Scientist: The target is a RapZ C-terminal domain-containing protein from Actinomycetes: MNHPTPTDAPPRTPLAWVVVESFGYGHAAAPLADVTVDTRASLRNPHHDPAMRFLTGLDESVRRHVMTTAGAAGLAAHLTLLAVGMVADLDDIRQRQVRVAIGCVGGRHRSVALAEEVTARLRTLGVPAEVSHRDITKPVLTKGQHR

The starting design is a 72-residue minibinder: MIFGESEEEVKRQIREFIERNGSATLAAFVFKFLIQRASAPGHEFTSDEFAAFIRDVKRLWREVVAEMRAEQ

Here is the predicted structure of the unmutated complex.
Amino acid sequence: MNHPTPTDAPPRTPLAWVVVESFGYGHAAAPLADVTVDTRASLRNPHHDPAMRFLTGLDESVRRHVMTTAGAAGLAAHLTLLAVGMVADLDDIRQRQVRVAIGCVGGRHRSVALAEEVTARLRTLGVPAEVSHRDITKPVLTKGQHR
Amino acid sequence: MIFGESEEEVKRQIREFIERNGSATLAAFVFKFLIQRASAPGHEFTSDEFAAFIRDVKRLWREVVAEMRAEQ
């Protein structure tokens, strides 16, 4: 199936002004973004609870756990404010979006939870925002990776 | 109209904000304005509506800055 050409489907304002992407440094380099956040040192890694290992930051229990970690709520607030400021500086959304990349080691817990939280806060403010999770379906990293 | 407020009223708010915070604080004004208005019950931005909102607020901001400079 072919994508429409500019003649067949004229350019449209993107559905979102901010795109938030979670990722794992253990899987691949950070994606290209206007803002890249490394949570490995600033947010406490969830301990090795076997039940949480098979969950992700999309699960309410993990998200709650991450967001009650010292510094997490403040980081979410600061990222939200930064994204709004960058959106305010855009001349034309049709040319580009603000991209925020949030990373942890595995890309499953901290980065996913924080990306969901920031996106939700942006949407509550009325800012059209999307979230994606680059590494959420990849294997859990082993003990050879530092926390 | 910007979310039911006249352009004159929005410009008054912008002027007051600049007087307190300076003319380099557009981002902070946008954040404050969004908190007060975009979360109103039954109202959500489409991407096109948000584009129009940002364009209009930035235009009014520039007008107020120009007006204030002309008064110096």

Where does it sit?

Colleague: Its second and third helices face a largely hydrophobic site on the target, formed by helical stretches around Leu81 to Asp89 and Arg123 to Leu125, with loop residues such as Trp17 and Val127 alongside. All structures and binding effects here are computed estimates, untested by experiment.

Scientist: With the starting design as the baseline, does Leu34Val in the binder tighten or loosen the modelled complex?

Colleague: It loosens it. Leu34, in helix 2, only grazes the target's Val84, Leu125 and Val127, and with valine there is no reliable pose. The shorter side chain may fall short of that hydrophobic patch.

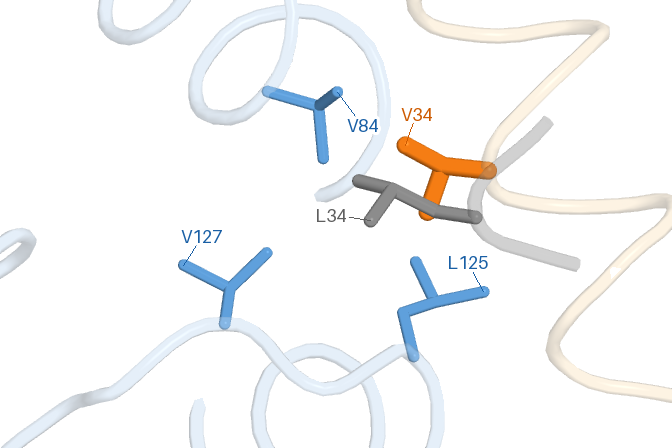
Leu34Val beside target Val84, Leu125 and Val127, with the old side chain gray, the new one orange and target residues blue. Dashes in these pictures mark polar contacts in a single prediction; a bond that most other predictions lack is treated as absent in the text.

Scientist: How does a design with Ser47Phe and Ile54Val fare against the baseline?

Colleague: It is predicted to fare worse, with no dependable placement. Both positions are in helix 3. Ser47 hydrogen-bonds to the target's Pro14 backbone and Trp17, while Ile54 brushes Trp17. Phenylalanine lacks the hydroxyl and valine has less reach, so either could be responsible.

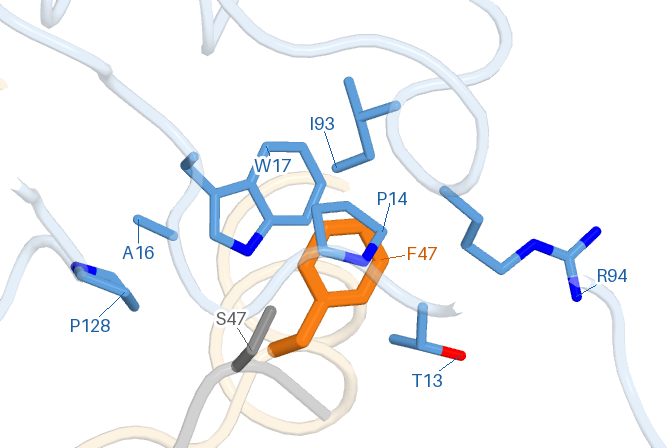
Ser47Phe near target Pro14, Ala16 and Trp17.

Scientist: Does Phe50His make the binder stickier?

Colleague: No, less sticky in the model. Phe50, in helix 3, nestles among the target's Trp17, Val87, Val127 and Pro128. Histidine yields no convincing pose, probably because a smaller, polar ring suits that greasy pocket poorly.

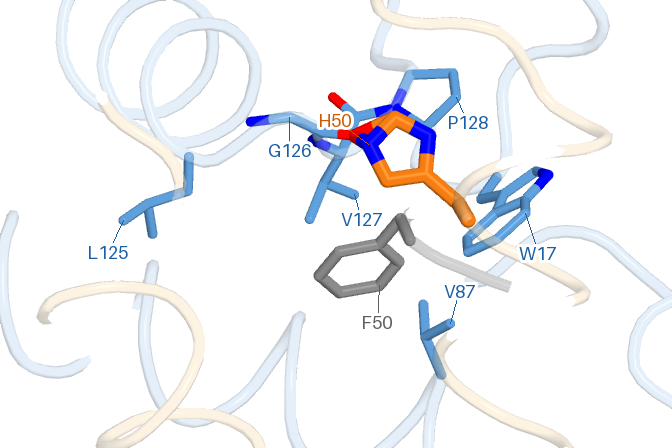
Phe50His among target Trp17, Val87, Val127 and Pro128.

Scientist: What do Phe31Arg and Lys58Glu together do to binding?

Colleague: They greatly impair predicted binding, leaving the pose uncertain. Phe31, in helix 2, rests against the target's Leu81, Val84 and Leu125. Lys58, in helix 3, hydrogen-bonds to the backbone of target Ala88 and Leu90 and forms a salt bridge with Asp91. One substitution brings charge to a hydrophobic patch and the other reverses a paired charge, so the blame cannot be divided.

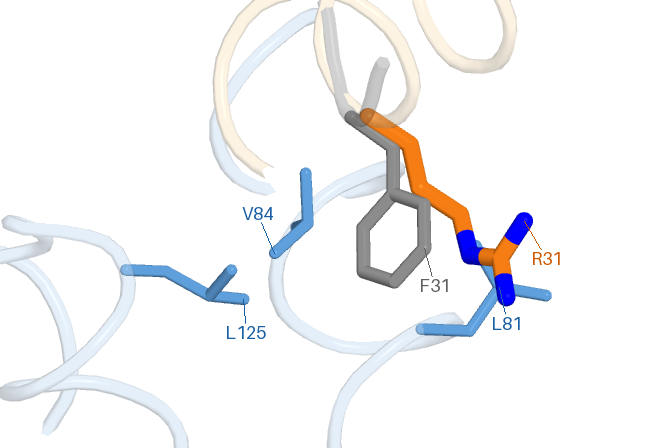
Phe31Arg, overlaid on the earlier design's pose, beside target Leu81, Val84 and Leu125.

Scientist: Does combining Val30Met with Ser47Val hurt or help?

Colleague: It hurts, according to the prediction, and no trustworthy pose emerges. Val30, in helix 2, lies against the target's Ala88, where methionine may be too long. Ser47 again loses its hydroxyl, which hints that its hydrogen bonding matters, but both replacements of it come with a second substitution.

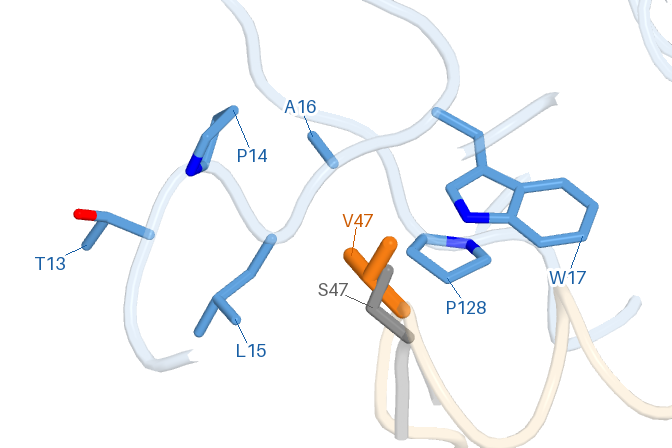
Ser47Val near target Pro14, Leu15 and Trp17.

Scientist: How does Lys58Met alone alter recognition of the target?

Colleague: Predicted recognition worsens, and the binder's placement becomes unclear. Methionine keeps much of lysine's length but cannot donate hydrogen bonds to the target's Ala88 and Leu90 backbone or pair with Asp91. A polar tip seems to matter here.

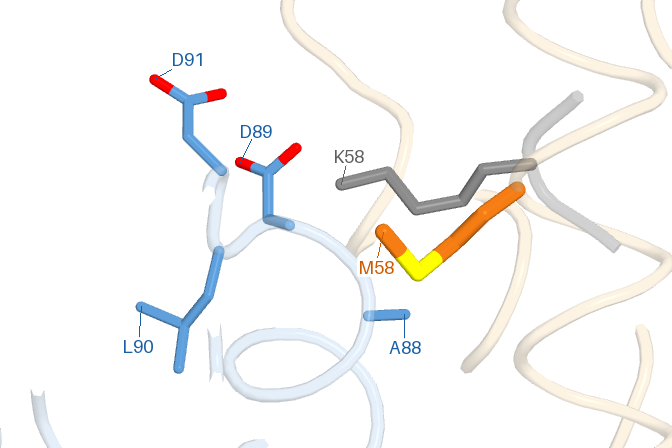
Lys58Met beside target Ala88, Leu90 and Asp91.

Scientist: Does Ile35Ala tighten or loosen the complex?

Colleague: It tightens the modelled complex and becomes the baseline. Ile35, in helix 2, presses on the target's Leu125, which alanine hardly reaches. Meanwhile the binder's Val30 moves from target Ala88 to Val84. Less bulk may let the helix settle more comfortably, though the contacts alone do not explain the gain.

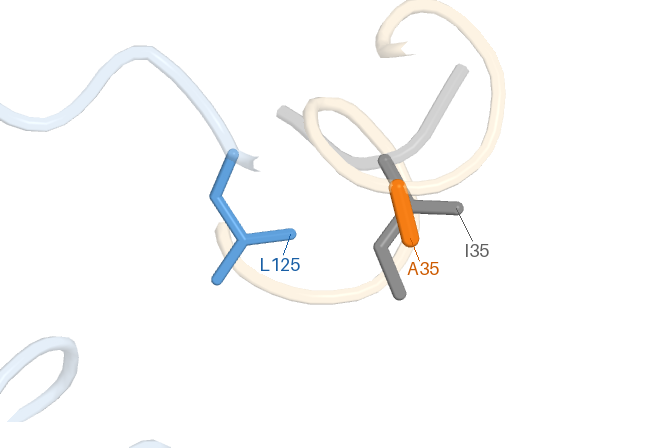
Ile35Ala next to target Leu125.

Scientist: How does Ile54Trp compare with that new baseline?

Colleague: It fares far worse in the prediction. Ile54 now sits against the target's Ala88, and tryptophan leaves no credible pose. Its large double ring probably cannot fit between helix 3 and the target.

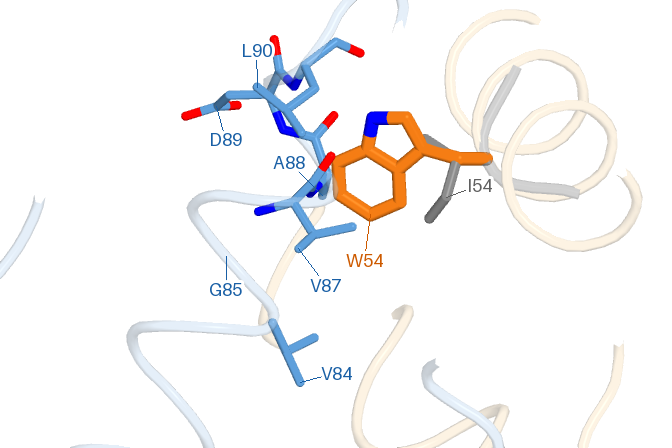
Ile54Trp, overlaid on the earlier design's pose, near target Val84, Val87 and Ala88.

Scientist: Do Lys11Arg and Lys58Gln make the binder stickier?

Colleague: Yes, stickier by prediction, and both join the baseline. Position 11, in helix 1, has no lasting target contact with either residue. In the preceding baseline Lys58 already lacks its salt bridge, and glutamine's amide preserves the hydrogen bonds to the target's Ala88 and Leu90 backbone. The binder's Val30 returns to Ala88, while its Phe50 and Ala51 pick up target Ile93 and Arg94. This design alone cannot credit either substitution.

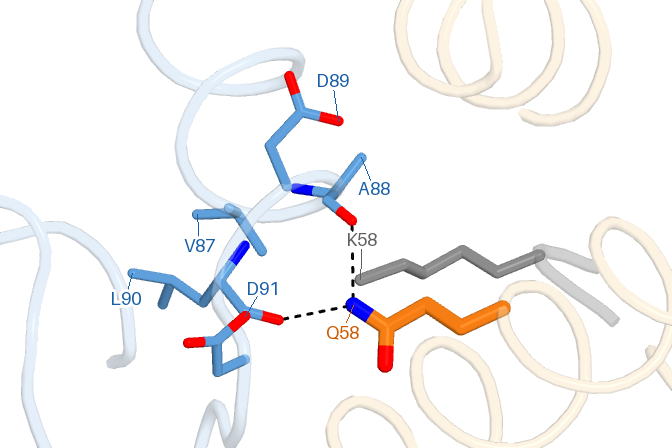
Lys58Gln beside target Ala88, Leu90 and Asp91.

Scientist: Explain what His43Tyr does to binding.

Colleague: It severely impairs computed binding. His43, in the loop between helices 2 and 3, hydrogen-bonds to the backbone of the target's Thr124. With tyrosine the model finds no reliable arrangement, perhaps because the longer side chain cannot put its donor in the same place.

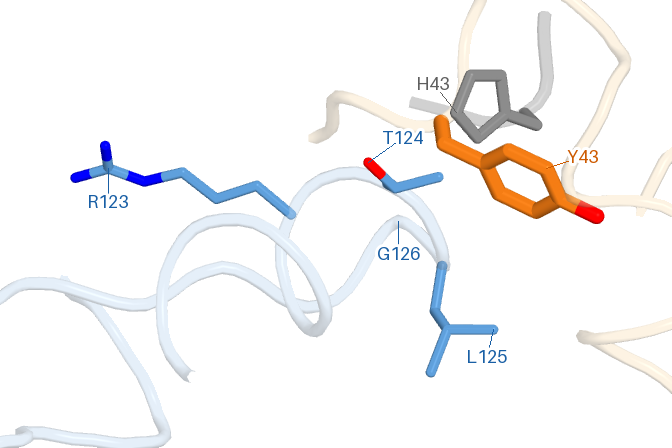
His43Tyr, overlaid on the earlier design's pose, near target Arg123, Thr124 and Gly126.

Scientist: Does Ala27Ser hurt or help?

Colleague: It hurts predicted binding. Both alanine and serine at this helix 2 position touch the target's Gly85, but the pose shifts. The binder's Phe31 trades target Val84 for Leu82, and its Ala38 and Phe45 lose their packing against target Thr124 and Gly126. There may be little room for an added hydroxyl so close to the target's backbone.

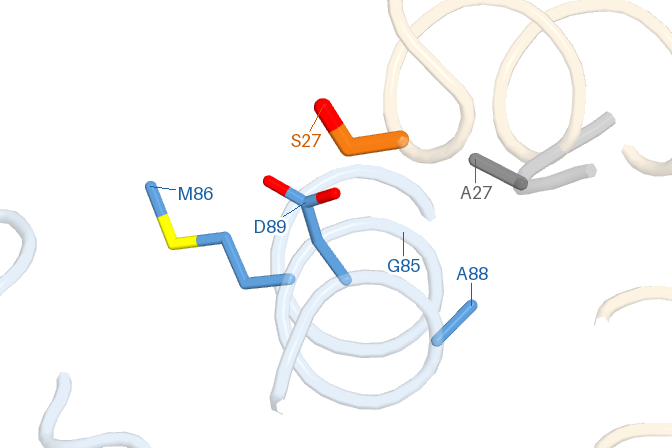
Ala27Ser facing target Gly85, Ala88 and Asp89.

Scientist: How do Phe31Tyr and Ala51Ile alter recognition?

Colleague: Recognition worsens in the model. Tyrosine keeps phenylalanine's contacts with the target's Leu81, Val84 and Leu125. Isoleucine, in helix 3, keeps target Trp17 and Arg94 and adds Ile93, but the binder's Ser47 loses its contact with target Leu15 and its backbone hydrogen bond to Trp17. Either a hydroxyl on a hydrophobic patch or crowding near Ser47 could be the cost.

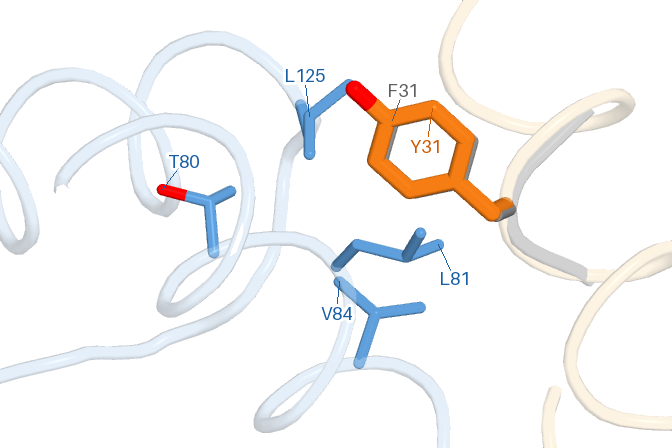
Phe31Tyr against target Leu81, Val84 and Leu125.

Scientist: Does Ala27Gly tighten or loosen the complex?

Colleague: It tightens the computed complex and is carried into the baseline. Alanine's contact with target Gly85 gives way to a hydrogen bond from the glycine backbone to target Asp89. The pose shifts, bringing the binder's Val30 onto Gly85 and moving its Phe31 from Val84 toward His78 and Leu82. Serine causes some of the same shifts without that bond, so the benefit plausibly comes from the closer approach glycine allows.

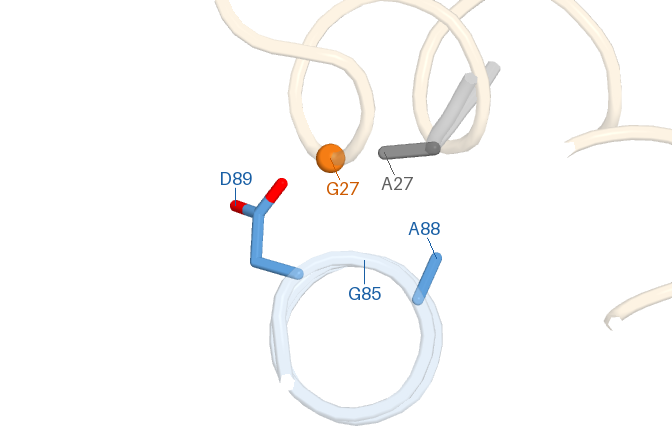
Ala27Gly facing target Gly85, Ala88 and Asp89.

Scientist: How does a design with Leu34Arg and Phe45Leu fare?

Colleague: Far worse, the model predicts, with no settled pose. Leu34 now lies against the target's Leu81 and Val84, an unwelcoming place for a charge. The binder's loop residue Phe45 touches target Leu125 and makes backbone hydrogen bonds with Thr124 and Gly126. Leucine could keep those bonds in principle but may support the loop differently. Neither effect is isolated.

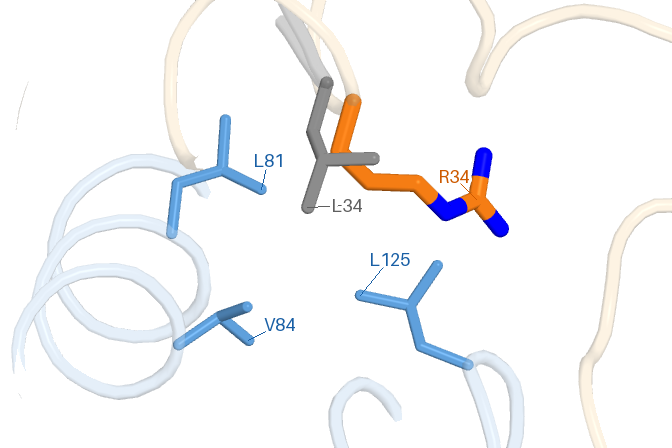
Leu34Arg, overlaid on the earlier design's pose, near target Leu81, Val84 and Leu125.

Scientist: Does Gln58Lys, restoring the original residue, make the binder stickier?

Colleague: No, it is predicted to be less sticky. Lysine still hydrogen-bonds to the target's Ala88 and Leu90 backbone, but the pose moves. The binder's Gly27 loses its bond to target Asp89, and Val30 slips from Gly85 and Ala88 to Val84. Since Arg11 stays, this shows a preference for glutamine in the current baseline, perhaps because its shorter reach suits this pose.

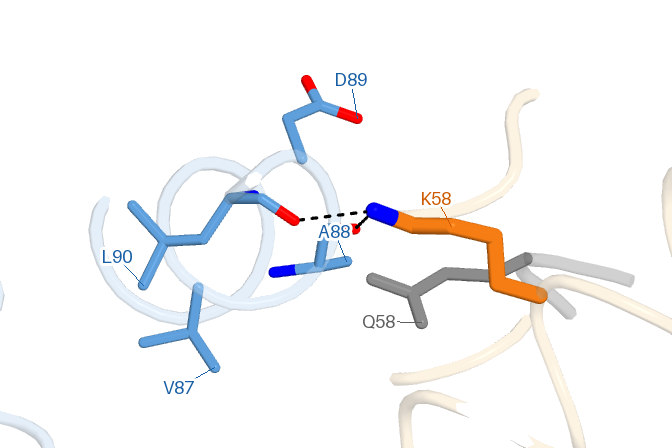
Gln58Lys beside target Ala88, Asp89 and Leu90.

Scientist: And what does Gln58Glu do to binding?

Colleague: It sharply impairs modelled binding. Glutamate has nearly glutamine's shape, but its carboxylate cannot donate hydrogen bonds to backbone carbonyls. It loses hold of the target's Ala88 and Leu90, and the binder's Val30, Phe31 and Leu34 also shed contacts. Together with the methionine result, this points to a need for a donor.

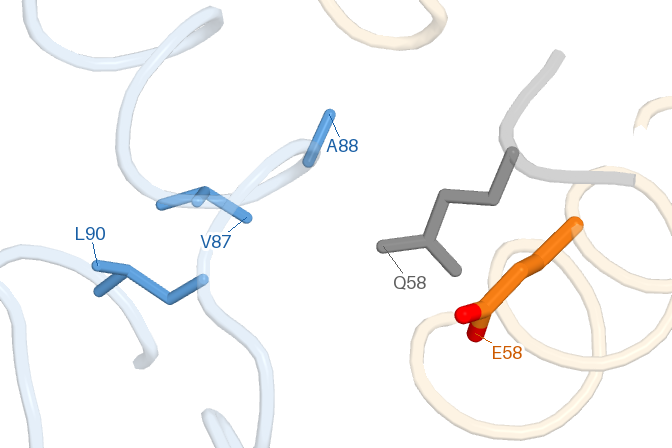
Gln58Glu near target Val87, Ala88 and Leu90.

Scientist: Does Phe31Ser hurt or help?

Colleague: It hurts in the prediction. Phenylalanine covers the target's His78, Leu81 and Leu82, whereas serine only skims Leu81, Val84 and Leu125. The pose shifts and the binder's Gly27 loses its bond to target Asp89. A small polar residue apparently cannot replace the ring's broad hydrophobic surface.

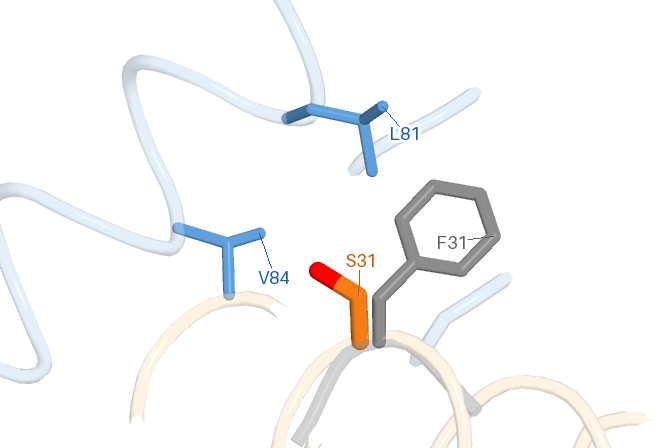
Phe31Ser near target Leu81 and Val84, with the old binder overlaid on the new pose.

Scientist: Which design comes out best overall?

Colleague: The one carrying Lys11Arg, Ala27Gly, Ile35Ala and Lys58Gln. It is predicted to bind far better than the starting design, with a confidently modelled interface. Its sequence is: MIFGESEEEVRRQIREFIERNGSATLGAFVFKFLAQRASAPGHEFTSDEFAAFIRDVQRLWREVVAEMRAEQ

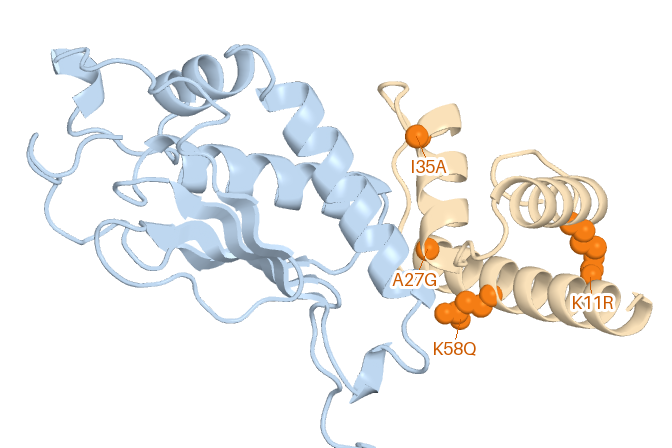
The whole final complex, with the target pale blue, the binder pale orange and side chains that differ from the start as orange spheres.

Scientist: So what does this target want from a binder?

Colleague: The predictions favor a hydrophobic core. On binder helix 2, Phe31 and Leu34 cover the target's surface from His78 to Val84, while Leu26 and Val30 meet Ala88. On helix 3, Phe50 and Ile54 sit against target Trp17 and Val87. Small residues do best at binder positions 27 and 35, with glycine at 27 bringing its backbone to target Asp89.

Around that core, they favor hydrogen bonds to the target's backbone. Binder position 58 needs a donor for Ala88 and Leu90, preferably glutamine. The binder's loop should keep His43, along with the Phe45 backbone pairing to target Thr124 and Gly126.

They argue against small or polar replacements for binder Phe31 and Phe50, shortening Leu34, and adding bulk at 27, 43 or 54. Position 58 should be neither acidic nor nonpolar. Charges at 31 and 34 and the loss of Ser47 also look unfavorable, though that evidence comes only from paired substitutions.